The target is the ATP synthase epsilon chain from Acidobacterium capsulatum.

Target sequence: MAEKKQIQVRLVTPDRILLDVMADAVEVPSKAGYFEAIHGHAPVLAQLWPGEVKVHGATGEGAGQRFLVARGFAEVLPERVTILAEVATTPDKVNHTAAEGLKQHGEELWQQAGDDASKYDAALESIAEAEMLLGSHAQHE

Starting nanobody, numbered sequentially along the chain: EVQLVESGGGLVQAGGSLRLSCVASGIIIGKNFMAWYRQPPGNERDWVATIYKERTNYADSVKGRFTVSRDNAKNTLYLQMNSLEPEDTATYYCWDRKRKIWGQGTLVTVSS

Co-folded model of the target and the binder:
């Protein structure tokens, strides 16, 4: 049988480590879109976009849990992916009232942005995070 | 080599409509941050509308009358202008944030 090398996947918040597993692959939500990392991936530092960390073929602590992440970075190395996220939660722990407030805030930023590109960027990120948390988004590529 | 070229301007009576086009070459506009600006005669360039991905925004003076859109298959940005008023008379420019490039403009004259 062909030997399959796994990659370590760590999900870290300021408070604790939420995921530390060996996996066949991980899909990471980045500002440039989802990308997949496997063992031997070239070094990358990517800014996170609100989305789900999708871990494939995982064994270890946290395997099988779904993690929604936002605001942070993924450090990709050939042997390890470290996801550093300010927001990391599971779908069952989402505060829906807070997520609705975040969506309203993003919509207000959009309406007020005029020709200010940074306000538009902030608005879209807030809306994307809220829609991820509410589970009501239809992603369009 | 990278260009934005506006067209569709002209003379129109108040209450009329025009559709401006901005054809991009040398870049793919995709879901880029793009905007329409206008410069009335003897005045500074004013923001009109923004499109970024699938969301739009408009200056108060044109809200409800103007619609920005794009057709990625034609690599073209549009500005549909309805219920035109003499105060809408200006040279209209499209702008792409990624390349920080302006078009050459297209003149719209709205007569009473």
């Amino acid at each position: 049988m062909a030997e399959k090398k796994q990659i370590q996947v760590r999900l870290v918040t300021p408070d604790r480590i939420l995921l530390d597993v060996m996996a066949d692959a991980v899909e990471v939500p980045s500002k440039a879109g989802y990308f997949e990392a496997i063992h031997g991936h070239a070094p990358v530092l990517a800014q996170l976009w609100p989305g789900e960390v999708k871990v494939h073929g995982a064994t270890g602590e946290g395997a099988g849990q779904r993690f929604l992440v936002a605001r942070g970075f993924a450090e990709v190395l050939p042997e390890r992916v470290t996801i550093l996220a300010e927001v990391a939660t599971t779908p069952d722990k989402v505060n829906h009232t807070a997520a609705e407030g975040l969506k309203q805030h993003g919509e207000e930023l959009w309406q007020q942005a005029g020709d200010d590109a940074s306000k538009y960027d902030a608005a879209l990120e807030s809306i994307a995070e809220a829609e991820m948390l509410l589970g009501s988004h239809a992603q369009h590529e | 080599e990278v260009q934005l070229v506006e067209s569709g301007g002209g003379l129109v009576q108040a209450g009329g409509s025009l559709r401006l086009s901005c054809v991009a070459s040398g870049i793919i506009i995709g879901k880029n941050f793009m905007a329409w600006y206008r410069q009335p005669p003897g005045n500074e360039r004013d923001w009109v509308a923004t499109i970024y991905k699938e969301r739009t925004n408009y200056a108060d003076s044109v809200k409800g009358r103007f619609t920005v859109s794009r057709d990625n298959a034609k690599n073209t940005l549009y500005l549909q202008m309805n219920s035109l008023e003499p105060e809408d008379t200006a040279t209209y420019y499209c702008w792409d944030r990624k390349r920080k490039i302006w078009g050459q403009g297209t003149l719209v004259t709205v007569s009473s």

All structures and binding outcomes here are computed predictions rather than measurements.

The first design combines p.Tyr52Arg, p.Arg55Pro and p.Asn57Leu in the binder's CDR2 loop, and it ranks far worse than the starting sequence. Originally, Tyr52 rests against the target's Trp110 and Leu124, Arg55 forms a salt bridge with its Glu107, and Asn57 hydrogen-bonds to its Trp110 backbone and Tyr120. The variant has no reliable docked position. Neither proline nor leucine can make those polar contacts, which may contribute. The start remains the parent sequence, on which the next substitutions are made.

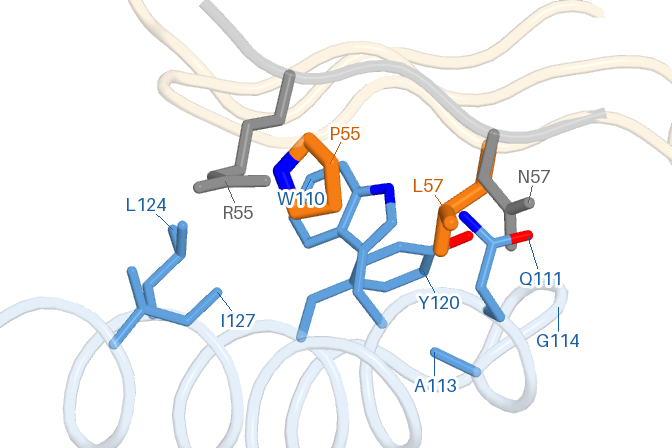
The p.Asn57Leu and p.Arg55Pro substitutions are overlaid on the parent's pose near target Trp110, Tyr120 and Ile127, with old side chains gray, new ones orange and target residues blue. Only one of the repeated predictions is pictured each time, with dashes for its possible hydrogen bonds; the discussion ignores those that don't recur across predictions.

With p.Thr50Tyr, p.Tyr52Met and p.Lys53Met, also in CDR2, the design scores far below the parent. Thr50 had hydrogen-bonded to the backbone of target Gly114 and leaned on Tyr120, while Lys53 only grazed target Leu124. No dependable complex emerges. A bulky ring at 50 and a missing ring at 52 are both plausible causes, and the substitutions are dropped.

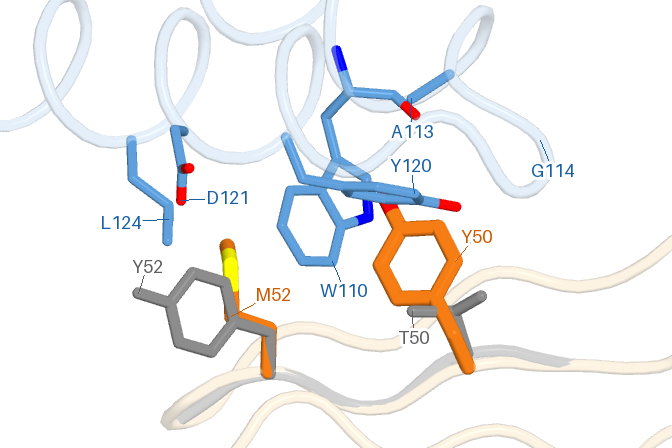
Here p.Thr50Tyr and p.Tyr52Met are laid onto the parent's pose beside target Trp110, Gly114, Tyr120 and Leu124.

Pairing p.Thr50Val with the CDR3 substitution p.Arg97Lys is predicted to strengthen binding. Valine has threonine's shape without its hydroxyl, so it gives up the bond to target Gly114 but stays against Tyr120. Lys97 keeps arginine's contact with target Ala117, though it lacks the salt bridge to Asp121 in this model. That aspartate now accepts a hydrogen bond from binder Tyr52, and binder Lys53 settles against target Leu124. These gains may outweigh the losses, but neither substitution can be credited alone. This design becomes the parent sequence.

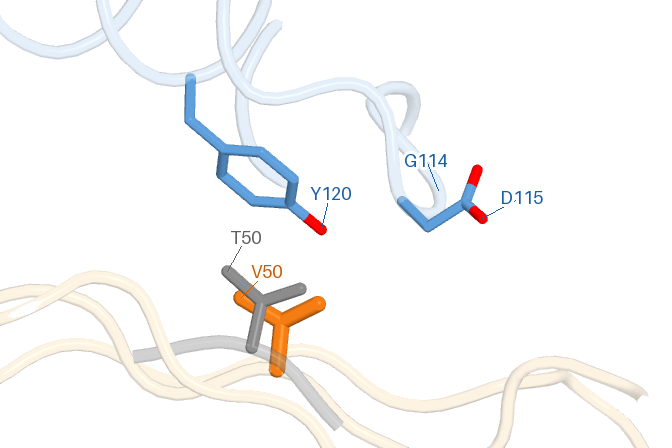
The p.Thr50Val substitution is shown with target Gly114, Asp115 and Tyr120.

Next come p.Tyr52Gln, p.Arg55Met and p.Asn57Lys, and the modelled interface deteriorates sharply, leaving no convincing pose. In the parent, all of these positions touch target Trp110, and Asn57 hydrogen-bonds to the target backbone there and at Gln111. Glutamine lacks the broad face of tyrosine, and lysine cannot both donate and accept hydrogen bonds as asparagine does. Either difference could matter, and the parent is kept.

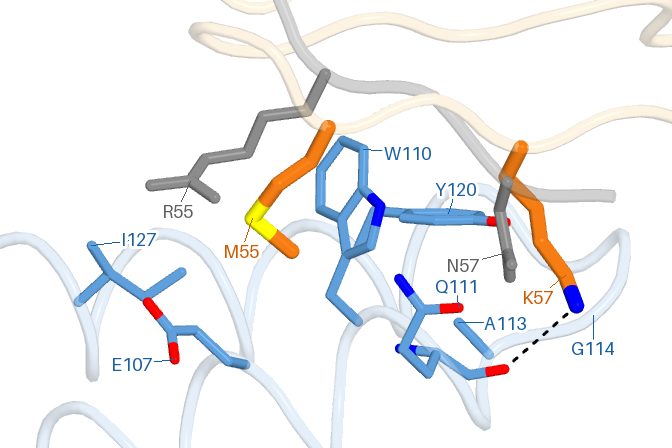
Target Trp110, Gln111, Tyr120 and Ile127 accompany this view of p.Asn57Lys and p.Arg55Met.

A design carrying p.Val50Met, p.Arg55Leu and p.Thr56Val ranks about level with the parent. The longer Met50 reaches target Trp110 as well as Tyr120. Leu55 lies against target Glu107 and Trp110 but misses Ile127, which arginine reached, and Val56 only brushes Trp110, where Thr56 made a backbone hydrogen bond. Elsewhere, binder Lys53 pairs with target Glu131 and binder Phe33 moves from target Ala117 to Trp110 and Leu124, while Tyr52 loses its bond to Asp121. Gains and losses appear to cancel, and nothing is carried forward.

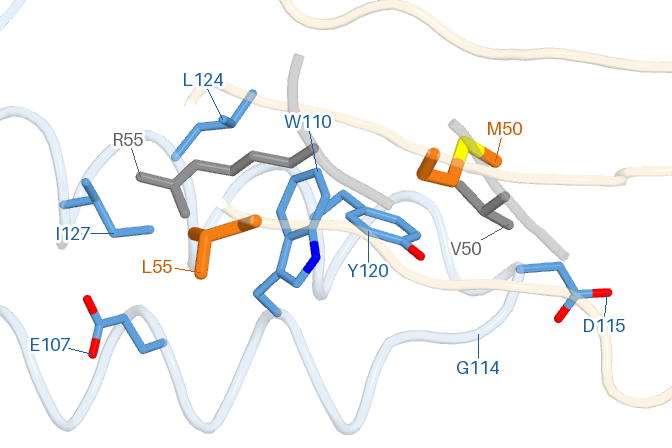
The p.Arg55Leu and p.Val50Met substitutions appear with target Glu107, Trp110, Tyr120 and Ile127.

The combination of p.Val50Thr, p.Tyr52Ala and p.Arg55Asn ranks far worse, and the binder cannot be placed with confidence. Threonine at 50 was compatible with docking in the starting sequence, so suspicion falls on the other positions. Alanine removes the ring that covered target Trp110, Tyr120 and Leu124, and asparagine is probably too short and polar to replace arginine against Trp110 and Ile127. The parent stands.

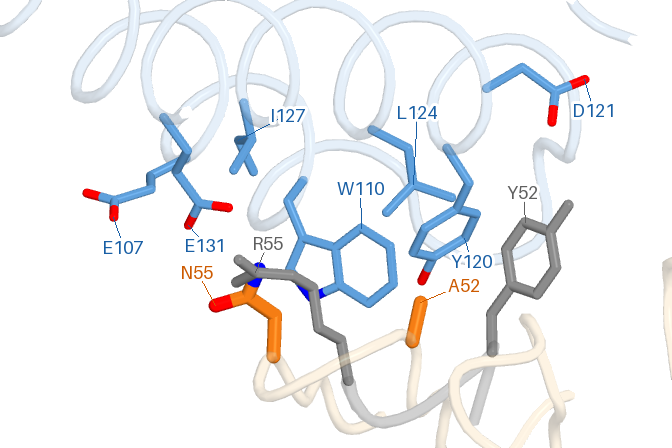
This close-up shows p.Tyr52Ala and p.Arg55Asn with target Trp110, Asp121, Leu124 and Ile127.

When p.Phe33Leu in CDR1 joins p.Tyr52Trp and p.Arg55Tyr, the modelled interface improves. The binder shifts, and Leu33 meets target Trp110, Tyr120 and Leu124, where phenylalanine had touched Ala117 and Tyr120. Trp52 gives up tyrosine's contacts with Tyr120 and Asp121 but spans Trp110, Leu124 and Ile127. Tyr55 lies against Trp110 and Ile127 while hydrogen-bonding to target Glu107, and binder Lys53 trades Leu124 for a salt bridge with Glu131. Large rings seem well suited to this hydrophobic helical surface, with a hydroxyl serving its acidic edge. All three substitutions enter the parent sequence, their separate contributions unknown.

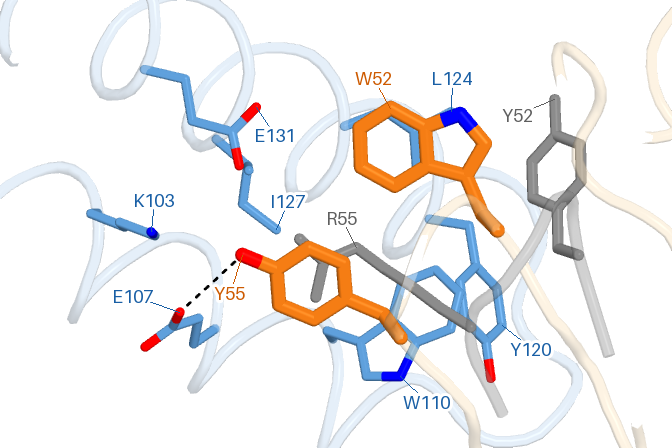
The p.Arg55Tyr and p.Tyr52Trp substitutions are drawn with target Glu107, Trp110, Leu124, Ile127 and Glu131.

Introducing p.Lys53Arg and p.Tyr55Val is predicted to weaken binding greatly, and no trustworthy pose is found. Arginine retains the positive charge that paired with target Glu131, at least in principle. Valine is the more drastic change, since it has neither the ring that covered target Trp110 and Ile127 nor the hydroxyl that bonded to Glu107. It is the likelier cause, though unproven, and both are discarded.

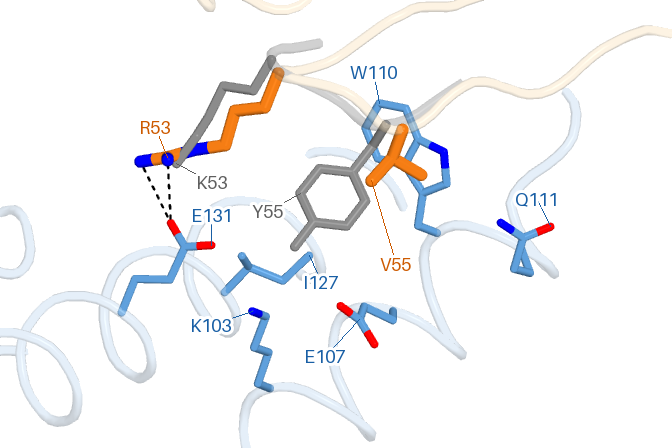
Target Glu107, Trp110, Ile127 and Glu131 are shown alongside p.Tyr55Val and p.Lys53Arg.

Three adjacent substitutions, p.Tyr55Asn, p.Thr56Pro and p.Asn57Ser, give a design that scores far below the parent. In the parent, this stretch holds target Trp110 through the Tyr55 ring and hydrogen bonds from the Thr56 backbone and Asn57. The variant docks unreliably, perhaps because it removes the ring, constrains the backbone with proline and shortens the side chain at 57 all at once. It is set aside.

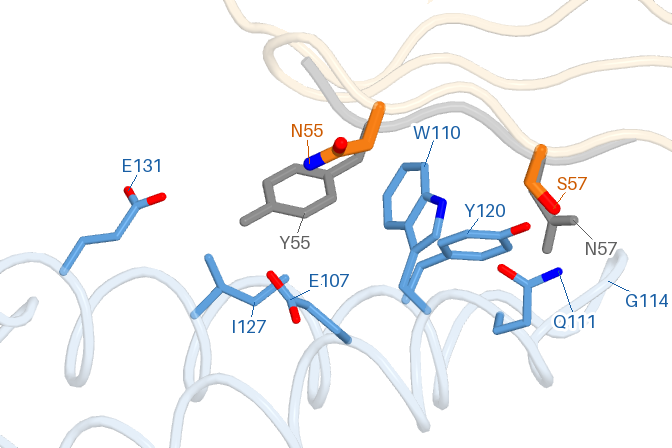
Overlaid on the parent's pose, p.Tyr55Asn and p.Asn57Ser appear with target Glu107, Trp110 and Tyr120.

Combining p.Tyr55Asn with p.Thr56Glu also ranks far worse and yields no credible complex. Binder Asn57 is untouched, so keeping it is not enough. Glutamate could in principle retain the backbone bond to target Trp110, but it adds negative charge opposite an already acidic surface. That charge or the loss of Tyr55 could explain the result, and the parent is unchanged.

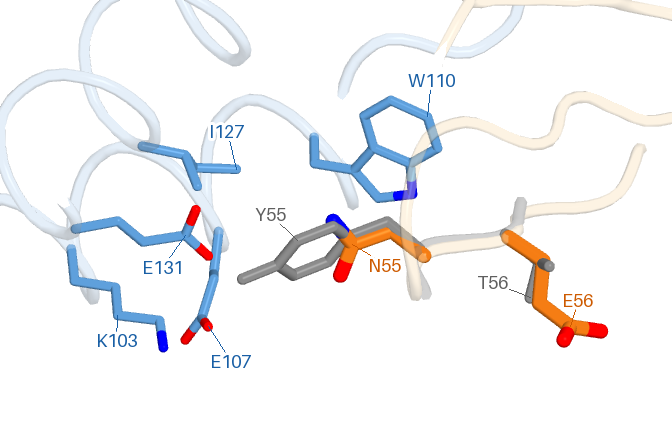
The p.Tyr55Asn and p.Thr56Glu substitutions are superimposed on the parent's pose near target Glu107, Trp110 and Ile127.

Under p.Trp52Tyr, p.Tyr55Phe and p.Asn57Met, the modelled interface deteriorates severely, and the binder's placement becomes uncertain. Positions 52 and 55 both stay aromatic, so rings alone do not suffice. Phenylalanine lacks the hydroxyl that reached target Glu107, and methionine cannot reproduce the hydrogen bonds from Asn57 to the target's Trp110 backbone and Tyr120. Polar contacts may help hold the rings in register. None of these substitutions is retained.

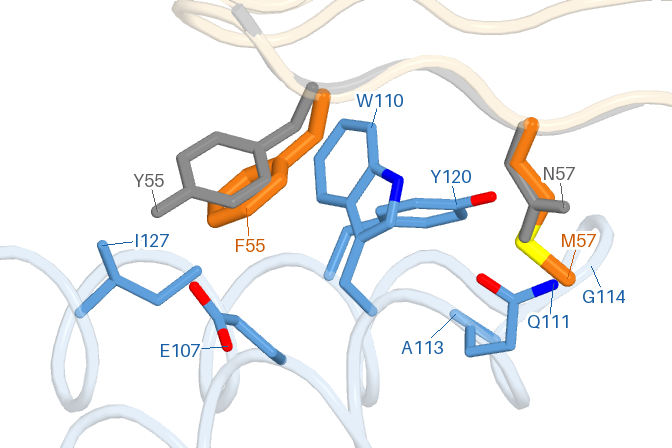
Here p.Tyr55Phe and p.Asn57Met are placed on the parent's pose with target Glu107, Trp110, Gln111 and Tyr120.

The design with p.Ile28Thr, p.Val50Met and p.Ile51Val scores above the parent. Position 28, in CDR1, makes no lasting target contact with either residue, and position 51 only skims Trp110 before and after. Met50 keeps valine's contacts with target Trp110 and Tyr120 and extends to Ala117, which binder Trp95 and Lys97 now touch too. Fuller packing around this small alanine is a reasonable explanation. However, Met50 also appeared in the design that ranked level, so any benefit may depend on its neighbors. This is the new parent sequence.

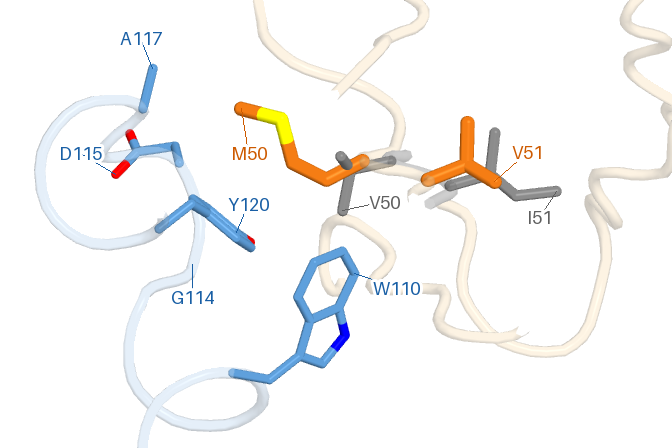
The p.Val50Met and p.Ile51Val substitutions are shown with target Trp110, Ala117 and Tyr120.

Together, p.Trp52Arg, p.Tyr55Leu and p.Asn57Asp are predicted to weaken binding by a wide margin, with no well-defined pose. Arginine puts a charge where tryptophan covered target Trp110, Leu124 and Ile127. Aspartate keeps asparagine's shape but lacks the amide group that can donate a hydrogen bond to the target backbone. Leucine at 55 was tolerated earlier, though with different neighbors. The parent carries on.

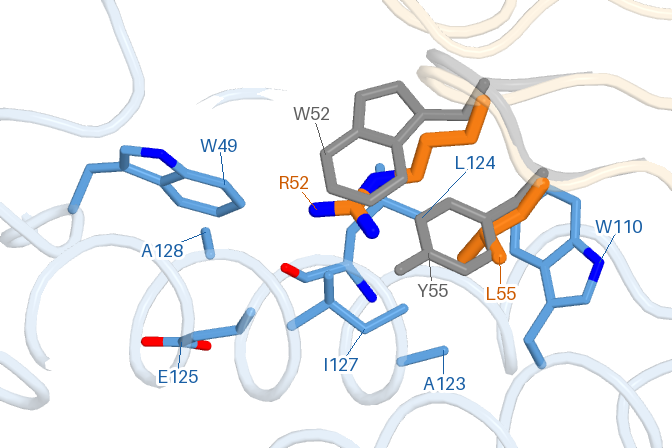
Laid onto the parent's pose, p.Tyr55Leu and p.Trp52Arg are drawn with target Trp110, Leu124, Ile127 and Ala128.

Making p.Trp52Tyr and p.Lys53His along with p.Trp95Met in CDR3 gives a design that ranks far worse. It still docks, in a shifted position. Tyr52 touches target Trp110 and Leu124 but falls short of Ile127, His53 loses lysine's salt bridge to Glu131, and Met95 no longer holds Ala117. Binder Lys97 also loses the salt bridge to target Asp121 that it has in the parent. New contacts with target Asp115 and Gln111 apparently do not compensate, and the design is dropped.

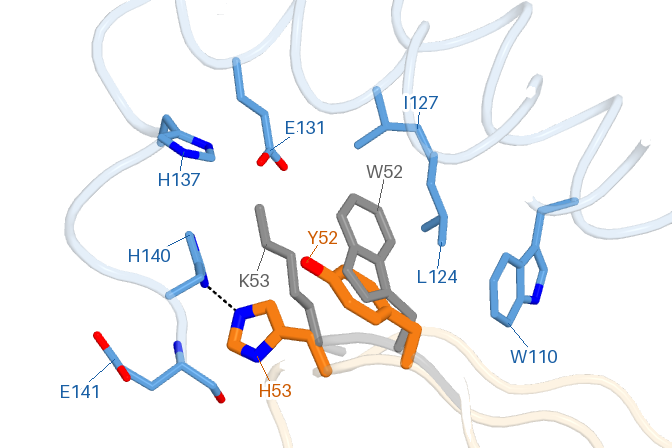
This view shows p.Trp52Tyr and p.Lys53His with target Trp110, Leu124, Ile127 and Glu131.

The substitutions p.Val51Ala, p.Trp52Phe and p.Tyr55Trp leave the design scoring far below the parent. Position 51 remains marginal to the interface. Phe52 keeps target Trp110 and Leu124 but loses Ile127, while Trp55 covers the same residues as tyrosine without hydrogen-bonding to Glu107. These modest contact changes do not fully explain so large a drop, though they suggest that the reach at 52 and the hydroxyl at 55 matter. The parent is retained.

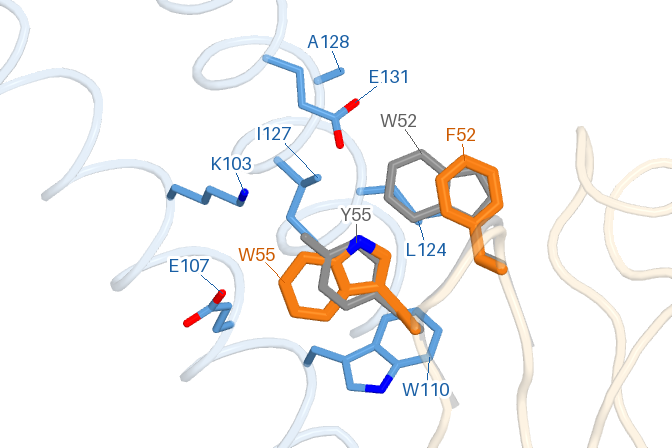
Target Glu107, Trp110, Leu124 and Ile127 are drawn around p.Tyr55Trp and p.Trp52Phe.

With p.Tyr55His and p.Asn57Leu, the modelled interface deteriorates markedly and no confident docking remains. Histidine is shorter than tyrosine and may not span target Glu107 and Ile127. Leucine is close to asparagine in size but cannot hydrogen-bond to the target's Trp110 backbone or Tyr120. Every design that replaces Asn57 loses its pose, although each also changes position 55, so the effects stay entangled. Neither substitution is kept.

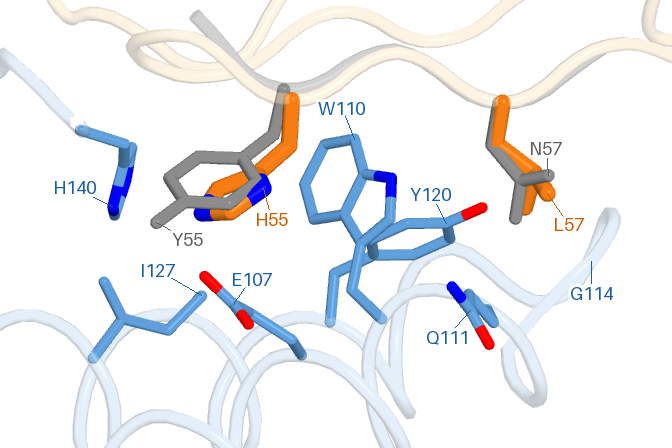
The p.Tyr55His and p.Asn57Leu substitutions are overlaid on the parent's pose beside target Glu107, Trp110, Tyr120 and Ile127.

A design bearing p.Leu33Thr, p.Met50Val and p.Thr56Tyr ranks far worse than the parent. Thr33 loses leucine's packing against target Trp110 and Tyr120 and only grazes Leu124. Val50 withdraws from target Ala117, as does binder Trp95, while Tyr56 preserves the backbone bond to Trp110. Since valine at 50 served in earlier parents, the lost hydrophobic contact at 33 is a plausible cause, although the larger residue at 56 may contribute. These substitutions go no further.

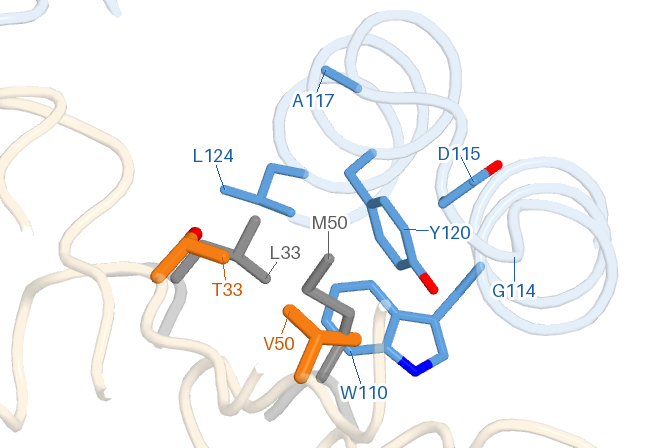
Here p.Met50Val and p.Leu33Thr appear with target Trp110, Ala117, Tyr120 and Leu124.

Applying p.Tyr55Arg and p.Lys97Ser is predicted to weaken binding. Arg55 keeps the packing against target Trp110 and Ile127 and forms salt bridges with Glu107 and Glu131, but it also comes near the positively charged target Lys103. Ser97 loses lysine's contacts with Ala117 and Asp121, and binder Met50 and Trp95 lose Ala117 too. The new salt bridges seem insufficient to offset the possible repulsion and the looser packing, so the parent stays.

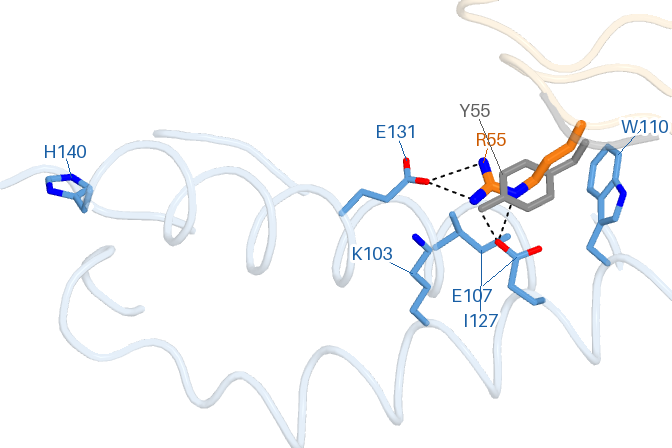
The p.Tyr55Arg substitution is shown among target Lys103, Glu107, Trp110, Ile127 and Glu131.

The best design overall is the parent established by p.Ile28Thr, p.Val50Met and p.Ile51Val. Relative to the start, it carries p.Ile28Thr, p.Phe33Leu, p.Thr50Met, p.Ile51Val, p.Tyr52Trp, p.Arg55Tyr and p.Arg97Lys. It ranks far better than the starting sequence, and its interface is predicted with moderate confidence.

Final sequence: EVQLVESGGGLVQAGGSLRLSCVASGITIGKNLMAWYRQPPGNERDWVAMVWKEYTNYADSVKGRFTVSRDNAKNTLYLQMNSLEPEDTATYYCWDKKRKIWGQGTLVTVSS

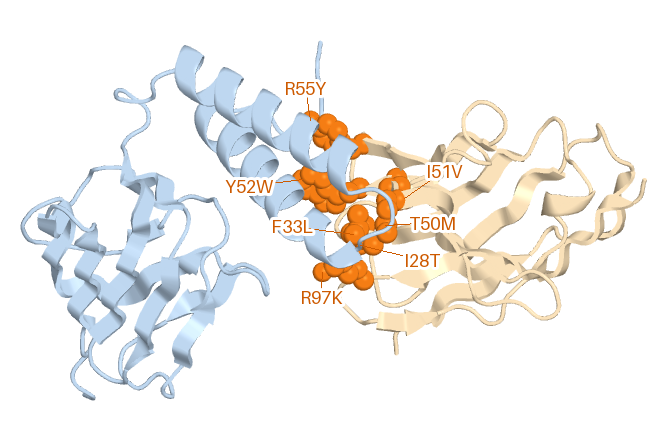
The whole final complex shows the target in pale blue and the binder in pale orange, with side chains that differ from the start as orange spheres.

For this target, the predictions favor hydrophobic coverage of Trp110 and its helical neighbors Tyr120, Leu124 and Ile127, mostly from the binder's CDR2. The preferred binder residues are a large aromatic at 52, best as tryptophan, and nonpolar side chains such as Leu33 and Met50. Tyrosine at 55 adds a ring and a hydroxyl for target Glu107, while Asn57 and the backbone at 56 supply hydrogen bonds around Trp110. At the edges, the models favor binder Lys53 and Lys97 opposite target Glu131 and Asp121, with binder Trp95 against target Ala117 and framework Trp47 against target Gly114 and Asp115.

The predictions disfavor small or charged residues at binder position 52, short side chains at 55, replacement of Asn57, and loss of the packing at 33 or the positive charges at 53 and 97. Because the substitutions come in groups, these preferences are inferences about combinations rather than isolated effects.